Target, the flagellar biosynthesis repressor FlbT from Alphaproteobacteria: MHSETQSVAIEPGRTFIINGAVVKIDDNGSSLKLDSTASLLTEDHILTEEQATTPAKRIYLMLLSMHINPGAYRTYYIPFMDRMIEFLRGCEIREVRQGLMTILKCVESGRYSEALEACRALMLFESNILQDGAVAQ

Starting nanobody, numbered sequentially along the chain rather than by an antibody scheme: QVQLVESGGGLVQPRGSLRLSCAASGFTFDDNFISWYRQAPGKEREMVSTISGSGNYINYSDSVKGRFTISRDNAKNTVYLHMNSLKPEDTAVYYCNAIDLMYNPWGQGTQVTVSS

This is the structural model for those sequences.
Amino acid sequence: MHSETQSVAIEPGRTFIINGAVVKIDDNGSSLKLDSTASLLTEDHILTEEQATTPAKRIYLMLLSMHINPGAYRTYYIPFMDRMIEFLRGCEIREVRQGLMTILKCVESGRYSEALEACRALMLFESNILQDGAVAQ
Amino acid sequence: QVQLVESGGGLVQPRGSLRLSCAASGFTFDDNFISWYRQAPGKEREMVSTISGSGNYINYSDSVKGRFTISRDNAKNTVYLHMNSLKPEDTAVYYCNAIDLMYNPWGQGTQVTVSS
Repeated sequence: MHSETQSVAIEPGRTFIINGAVVKIDDNGSSLKLDSTASLLTEDHILTEEQATTPAKRIYLMLLSMHINPGAYRTYYIPFMDRMIEFLRGCEIREVRQGLMTILKCVESGRYSEALEACRALMLFESNILQDGAVAQ
Repeated sequence: QVQLVESGGGLVQPRGSLRLSCAASGFTFDDNFISWYRQAPGKEREMVSTISGSGNYINYSDSVKGRFTISRDNAKNTVYLHMNSLKPEDTAVYYCNAIDLMYNPWGQGTQVTVSS
């Protein structure tokens, strides 16, 4: 472990989330320097509503909303739990259920960066199942 | 392995009250959602109320809001449904259901009958 600081190459107009704050690079372009304890979500890890085409991606979008909206936690929490319950009730795939329970545990503990990581792993697993035609609706 | 046992059903007059219990065993109760469902004769089973393991999430169907209260006692591995202002339309078999890591077990049900 040798990283005392993080460096990210920044392109003009790109959007990042750092410790829950949405950060956008102006059209002139700049570099950001982050301390090694900062968590970083790059644009590739930020979903739009149009991109949230699967159950796991929809969960991810809700987690992202809770992570970046300070003070509005309770507004998003109930809809998030509704979606989690629906997913859990309708899914018999153990790995998906384990992923959902991990995400839930992280959210209940306020550990949103970890919840997002767990959800990305679930989204990857979900993608592999869809390609194999094994996903339950 | 996982078992859910409902109790507390019975015959009650309109506007009366009952408390149903759902006792759980065979899993880590603190992490599980517990729901009450009911099924009247000739009707599909419908959700009544759901509570999360922490108790921070609680939901009620519109038909019971303001009359029913769900609660849990994790030390006793039990979820309660406090039913007040009962109506003949509440007559049904009441089931509890858990969301567990492996599957969604159901109890055997307890009959609630509200006489008119």

The site is a helical face of FlbT. Its hydrophobic patch includes Ile78, Met81, Ile85, Leu88 and Leu104, with charged residues around it, among them Arg89, Arg94, Arg97 and Glu108. The binder covers the patch with Phe33 from its CDR1 loop, Tyr57 from CDR2 and Ile99 from CDR3. All structures and binding outcomes here are computed predictions, not measurements.

Round 1 makes Asn56Lys in CDR2 and Asn104Thr in CDR3, and the modelled interaction gets much weaker. In the starting design, binder Asn56 rests against target Tyr77 and hydrogen bonds to target Glu108, while binder Asn104 hydrogen bonds to target Arg97. The variant cannot be placed reliably on FlbT, so there are no new contacts to explain the drop. The starting design stays.

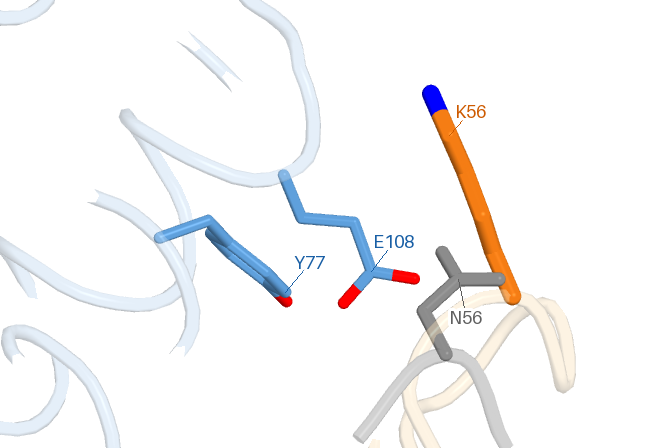
Asn56Lys beside target Tyr77 and Glu108, with the old side chain gray, the new one orange and the target's residues blue. In every panel, a dashed line is a polar contact in that particular model; the text counts only contacts that most of the models share.

Round 2, Phe33Tyr with Ile99Arg, comes out far behind in the prediction. Binder Phe33 normally lies against target Met81, Ile85 and Leu104, and binder Ile99 against target Leu88 and Arg89. Again no dependable pose emerges. Both changes add polarity over the hydrophobic patch, and the new arginine may also be repelled by target Arg89.

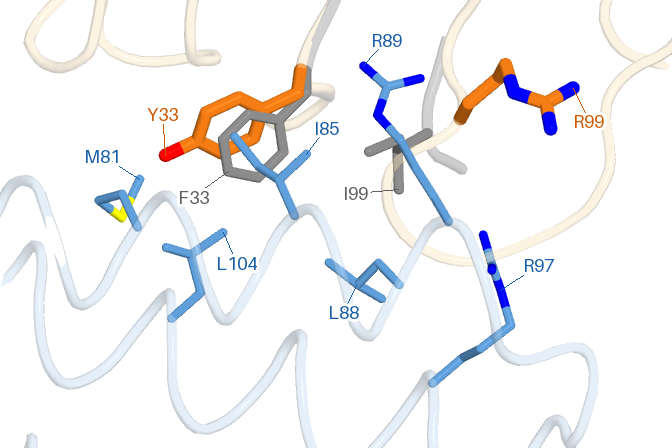
Phe33Tyr and Ile99Arg laid onto the earlier pose, near target Met81, Ile85, Leu88, Arg89 and Leu104.

Round 3 combines Tyr57Glu in CDR2 with Leu101Arg and Tyr103Thr in CDR3, and is predicted to impair binding. Binder Tyr57 had covered target Ile78, Met81 and Ile85 and hydrogen bonded to Asp82. The variant adopts another pose, with Glu57 against target Tyr73 and Tyr77. Binder Arg101 has no stable partner, whereas the leucine met target Arg97 and Gln98, and binder residue 103 trades a faint touch on Arg97 for a backbone hydrogen bond to Arg89. A glutamate probably suits neither the patch nor the acidic Asp82, though its effect is not isolated.

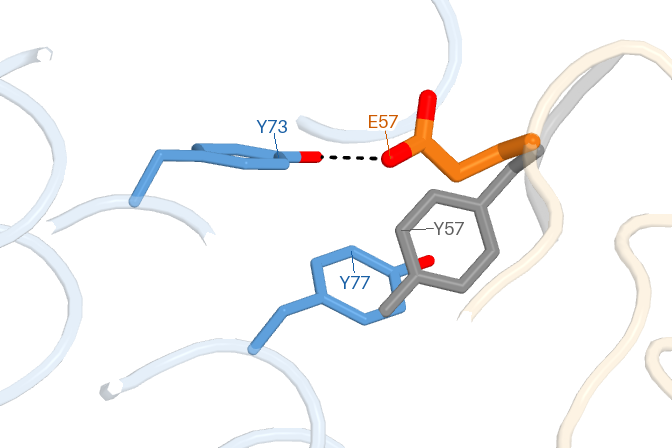
Tyr57Glu with target Tyr73 and Tyr77, the old binder laid onto the new pose.

Round 4 brings Asp100Thr and Met102Asp into CDR3, and the variant is predicted to bind more tightly. Binder Thr100 keeps the backbone hydrogen bond to target Arg97. Where binder Met102 simply leaned on target Arg94, Asp102 forms a salt bridge with it. In effect the loop's negative charge moves to where it meets a positive partner, a plausible source of the gain. Both changes carry forward into the best design so far.

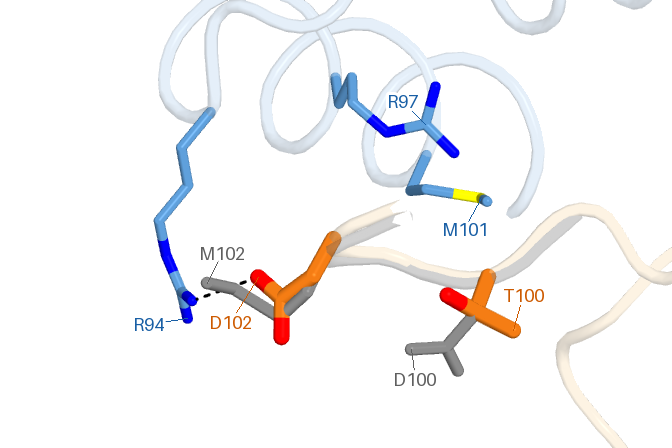
Met102Asp and Asp100Thr with target Arg94, Arg97 and Met101.

Round 5 tries Phe33Tyr, Ile99Glu and Asp102Tyr, which together are predicted to impair binding severely. The binder gives up the contacts these positions made with the patch and Arg94, and sits differently. Its Tyr33 and Glu99 now meet target Arg74 and Thr75, and its Tyr102 reaches target Leu47, Leu64 and Ile68. Even a salt bridge from Glu99 to Arg74 appears not to make up for the original packing.

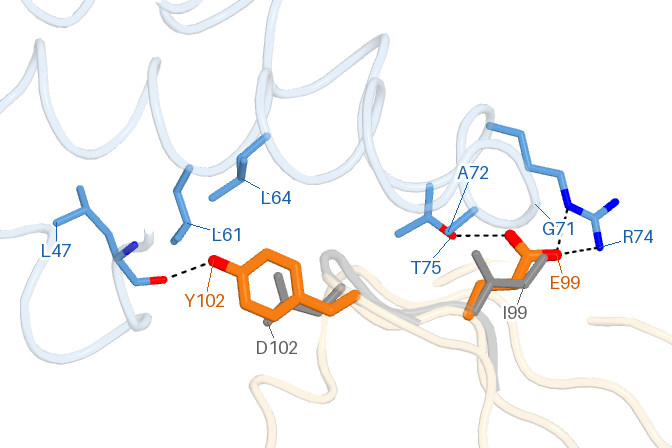
Ile99Glu and Asp102Tyr near target Leu47, Leu64, Arg74 and Thr75, the old binder laid onto the new pose.

In round 6, Asp31Glu in CDR1 and Thr50Ser in CDR2 weaken the modelled interaction. Binder Asp31 had a salt bridge with target Lys105, which the longer glutamate only grazes. Binder Ser50 loses threonine's light touch on target Ile85, and the hydrogen bond from binder Asn56 to target Glu108 also goes. Both changes are conservative, which suggests that side-chain size matters as well as charge.

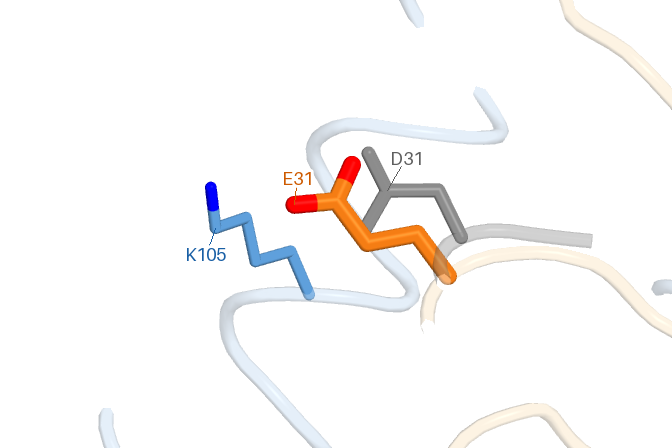
Asp31Glu beside target Lys105.

Round 7, Asn56Leu with Leu101Glu, leaves predicted binding about the same. Binder Leu56 cannot hydrogen bond to target Glu108 and only brushes Tyr77. Binder Glu101 does what the leucine did, lying against target Gln98 and holding Arg97 through its backbone. Added contacts, from binder Asp31 to target Lys105 and from the binder's Asp102 backbone to target Arg97, may offset the loss. Neither change is kept.

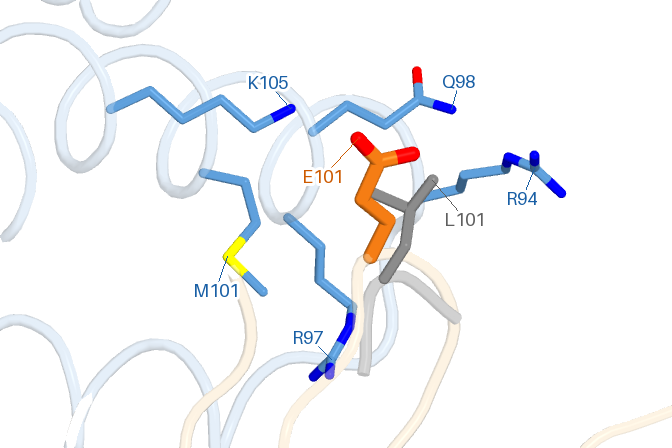
Leu101Glu among target Arg94, Arg97, Gln98, Met101 and Lys105.

Round 8 pairs Thr50Ser with Leu101Phe and comes out behind in the prediction. The new ring adds contact with target Met101, but binder Ser50 again loses touch with target Ile85. Target Arg89 loses its hydrogen bond from binder Ser35 and its packing with binder Ile99, while target Glu108 exchanges binder Asn56 for bonds to Ser52 and the Ser54 backbone. Thr50Ser is a suspect, being shared with round 6, but neither round tests it alone.

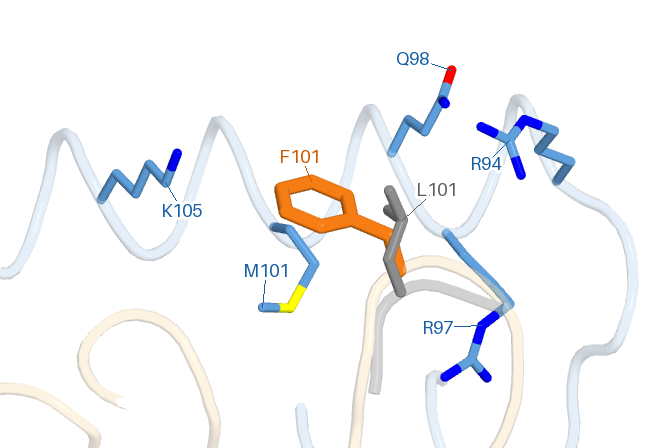
Leu101Phe among target Arg94, Arg97, Gln98, Met101 and Lys105.

With Thr50Pro and Tyr103Phe, the round 9 variant is predicted to bind more weakly. Binder Pro50 sits more fully against target Ile85. However, binder Phe103 lacks the tyrosine's backbone hydrogen bond to target Arg97, and binder Asn104 lets go of the backbone of target Arg89. The extra packing may be worth less than these CDR3 bonds, and proline could also strain its own strand.

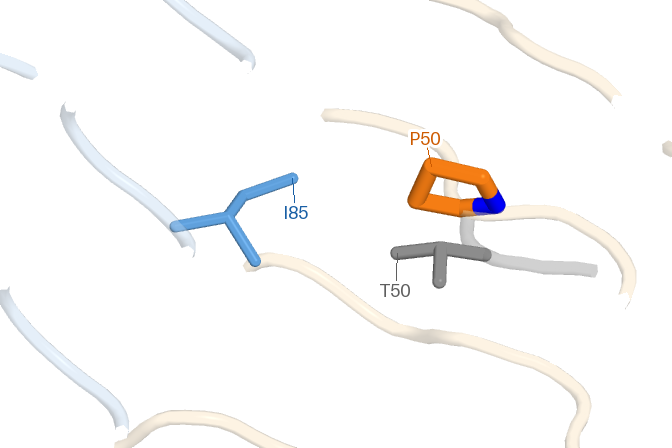
Thr50Pro beside target Ile85.

Round 10 puts Ser54His and Asn59Tyr in CDR2 and Asn104Trp in CDR3, and falls far behind in the prediction. Binder His54 and Trp104 find no lasting contact, where the smaller residues had hydrogen bonded to target Glu108 and to Arg89 and Arg97, respectively. Binder Asn59 had hardly reached target Asp82, while Tyr59 engages Ile85 and Arg89. The pose shifts, separating binder Phe33 from target Ile85 and breaking the bonds from binder Ser35 and framework Tyr37 to target Arg89. The added bulk seems to displace more than it contributes.

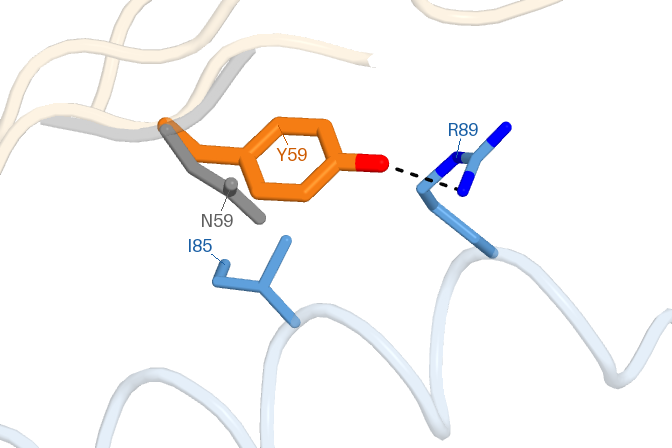
Asn59Tyr with target Ile85 and Arg89, the old binder laid onto the new pose.

Round 11 makes Phe33Tyr, Thr100Lys and Asn104Asp, and the modelled interaction gets weaker. Binder Tyr33 keeps the patch contacts and adds a hydrogen bond to target Glu108. Binder Lys100 keeps its backbone bond to target Arg97, and binder Asp104 forms a salt bridge with that arginine. Against this, hydrogen bonds vanish from binder residues 56, 103 and 104 to target Glu108, Arg97 and the Arg89 backbone, respectively. Those losses, or a lysine near the target's arginines, may outweigh the gains.

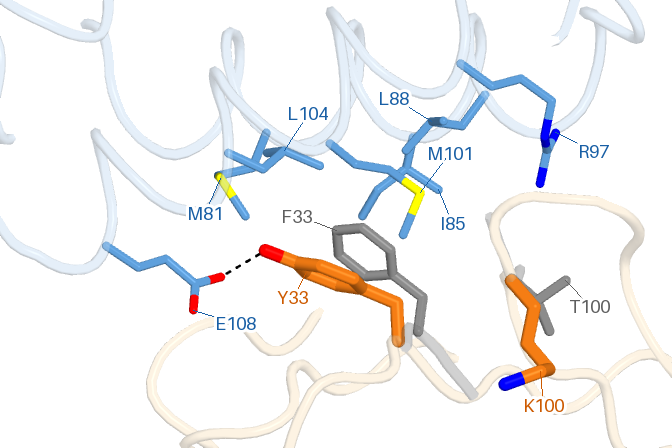
Phe33Tyr and Thr100Lys with target Met81, Ile85, Arg97, Leu104 and Glu108.

In round 12, Asn56Pro and Asn104Thr are predicted to impair binding. Binder Pro56 rests on target Glu108 without a hydrogen bond, and binder Thr104 only skims target Arg89 and Arg97. A new bond from binder Asn59 to target Asp82 does not compensate. Threonine is probably too short to link the two arginine positions as asparagine's amide does.

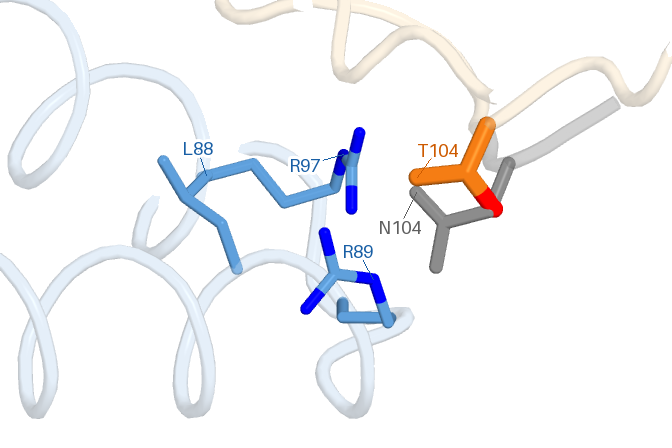
Asn104Thr with target Leu88, Arg89 and Arg97.

Round 13 introduces Phe33Ile, Ser54Lys and Tyr103Gly, and comes out roughly level in the prediction. Of the ring's former partners, binder Ile33 retains only target Ile85. Binder Lys54 lies against target Glu108 and bonds to it through the backbone, while binder Ser52 replaces Asn56 as another partner. Binder Gly103 still bonds to target Arg97, so that backbone contact needs no ring. The round 4 design remains the best so far.

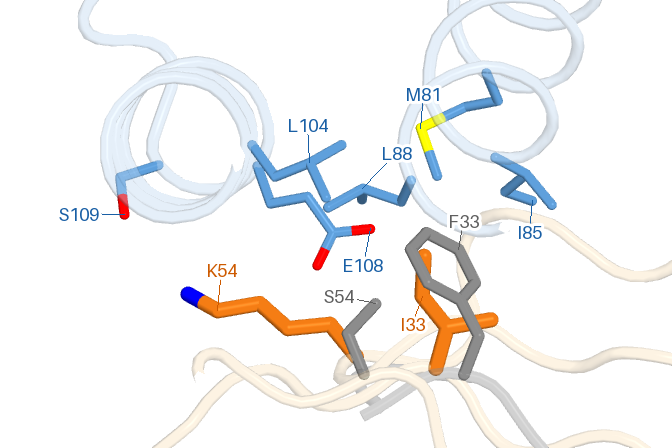
Phe33Ile and Ser54Lys with target Met81, Ile85, Leu104 and Glu108.

Round 14 combines Phe33Ile, Ile99Leu and Leu101Ala, and the modelled interaction gets stronger. Binder Ile33 gives up target Met81 but holds Ile85 and Leu104. Binder Leu99 keeps target Leu88 and Arg89 and now reaches Ile85. Binder Ala101 loses its backbone bond to target Arg97 but fits against Gln98 and Met101, and binder Asn104 moves its bond from the backbone of target Arg89 to that of Leu88. The reshaped aliphatic side chains may fit better around Ile85, although no single change can be credited. All three join the best design so far.

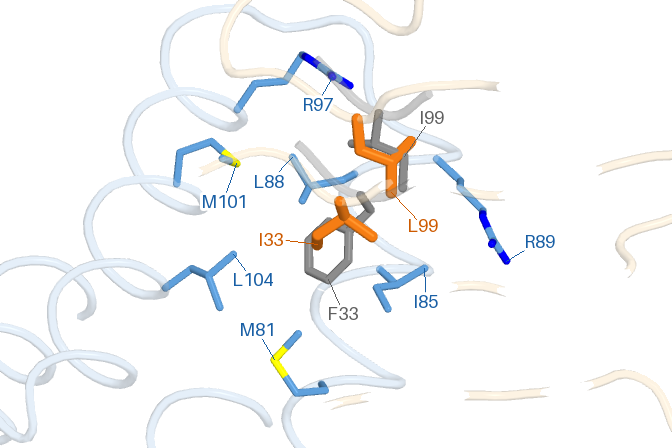
Ile99Leu and Phe33Ile with target Met81, Ile85, Leu88, Arg89 and Leu104.

Round 15, Asp102Gly with Asn104Glu, is predicted to bind more weakly than the round 14 design. Glycine removes the salt bridge to target Arg94. Binder Glu104 forms one with target Arg97, and binder Ala101 gains a backbone bond there, but the bond to the target's Leu88 backbone is gone. Unlike an amide, a carboxylate cannot donate a hydrogen bond to a backbone carbonyl, which may be part of the cost.

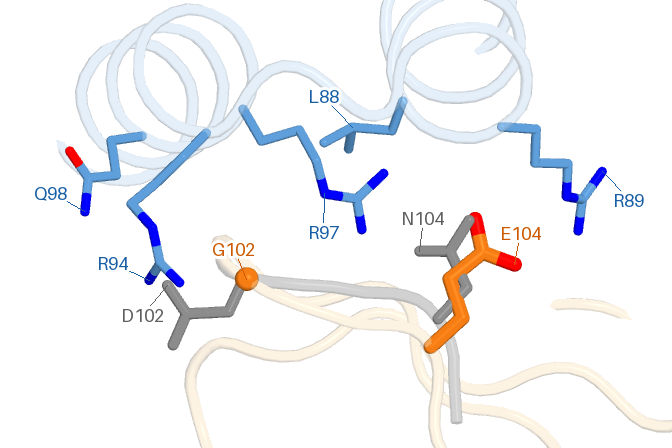
Asn104Glu and Asp102Gly with target Leu88, Arg89, Arg94 and Arg97.

Round 16 makes Ala101Gln and Asp102Glu, with little change in predicted binding. Binder Gln101 keeps the contacts with target Gln98 and Met101 and adds a backbone bond to Arg97. Binder Glu102 keeps the charge but loses the salt bridge, only grazing target Arg94 and Arg97. The gain and loss may cancel, and neither change is kept.

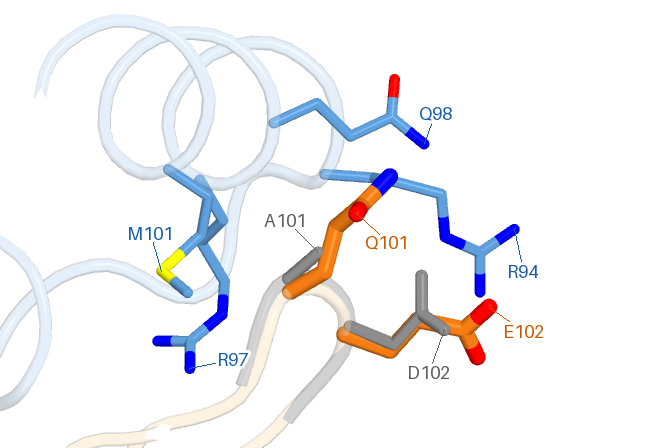
Ala101Gln and Asp102Glu with target Arg94, Arg97, Gln98 and Met101.

The best design overall is that of round 14, carrying Phe33Ile, Ile99Leu, Asp100Thr, Leu101Ala and Met102Asp. It comes out far ahead of the start in the prediction, and its interface is modelled with confidence.

Final nanobody: QVQLVESGGGLVQPRGSLRLSCAASGFTFDDNIISWYRQAPGKEREMVSTISGSGNYINYSDSVKGRFTISRDNAKNTVYLHMNSLKPEDTAVYYCNALTADYNPWGQGTQVTVSS

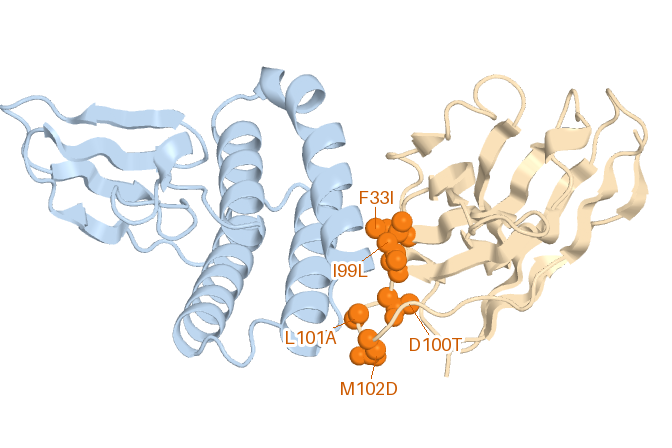
The final complex, with FlbT pale blue, the binder pale orange and the side chains that differ from the start as orange spheres.

Against this face of FlbT, the predictions favor a hydrophobic center, with binder Ile33, Leu99 and Tyr57 gathered around target Ile85 and the tyrosine also bonding to target Asp82. Around it they favor short polar side chains: binder Asp102 facing target Arg94, binder Asp31 facing target Lys105, and binder Asn104 linking target Arg97 to the nearby helix backbone. Binder Ser35, Tyr37 and Thr50 hold target Arg89, while binder Ser54 and Asn56 make apparently more replaceable bonds to target Glu108. Binder positions 100 and 103 engage target Arg97 through the backbone, and position 101 accommodates several side chains, including alanine.

Since every round combines changes, the warnings are inferences. The predictions disfavor variants with a charge at binder position 57 or 99, tyrosine at 33, serine or proline at 50, any tested replacement for Asn104, or several bulky additions at once. A new salt bridge looks most useful when it leaves the hydrophobic center and the surrounding hydrogen bonds in place.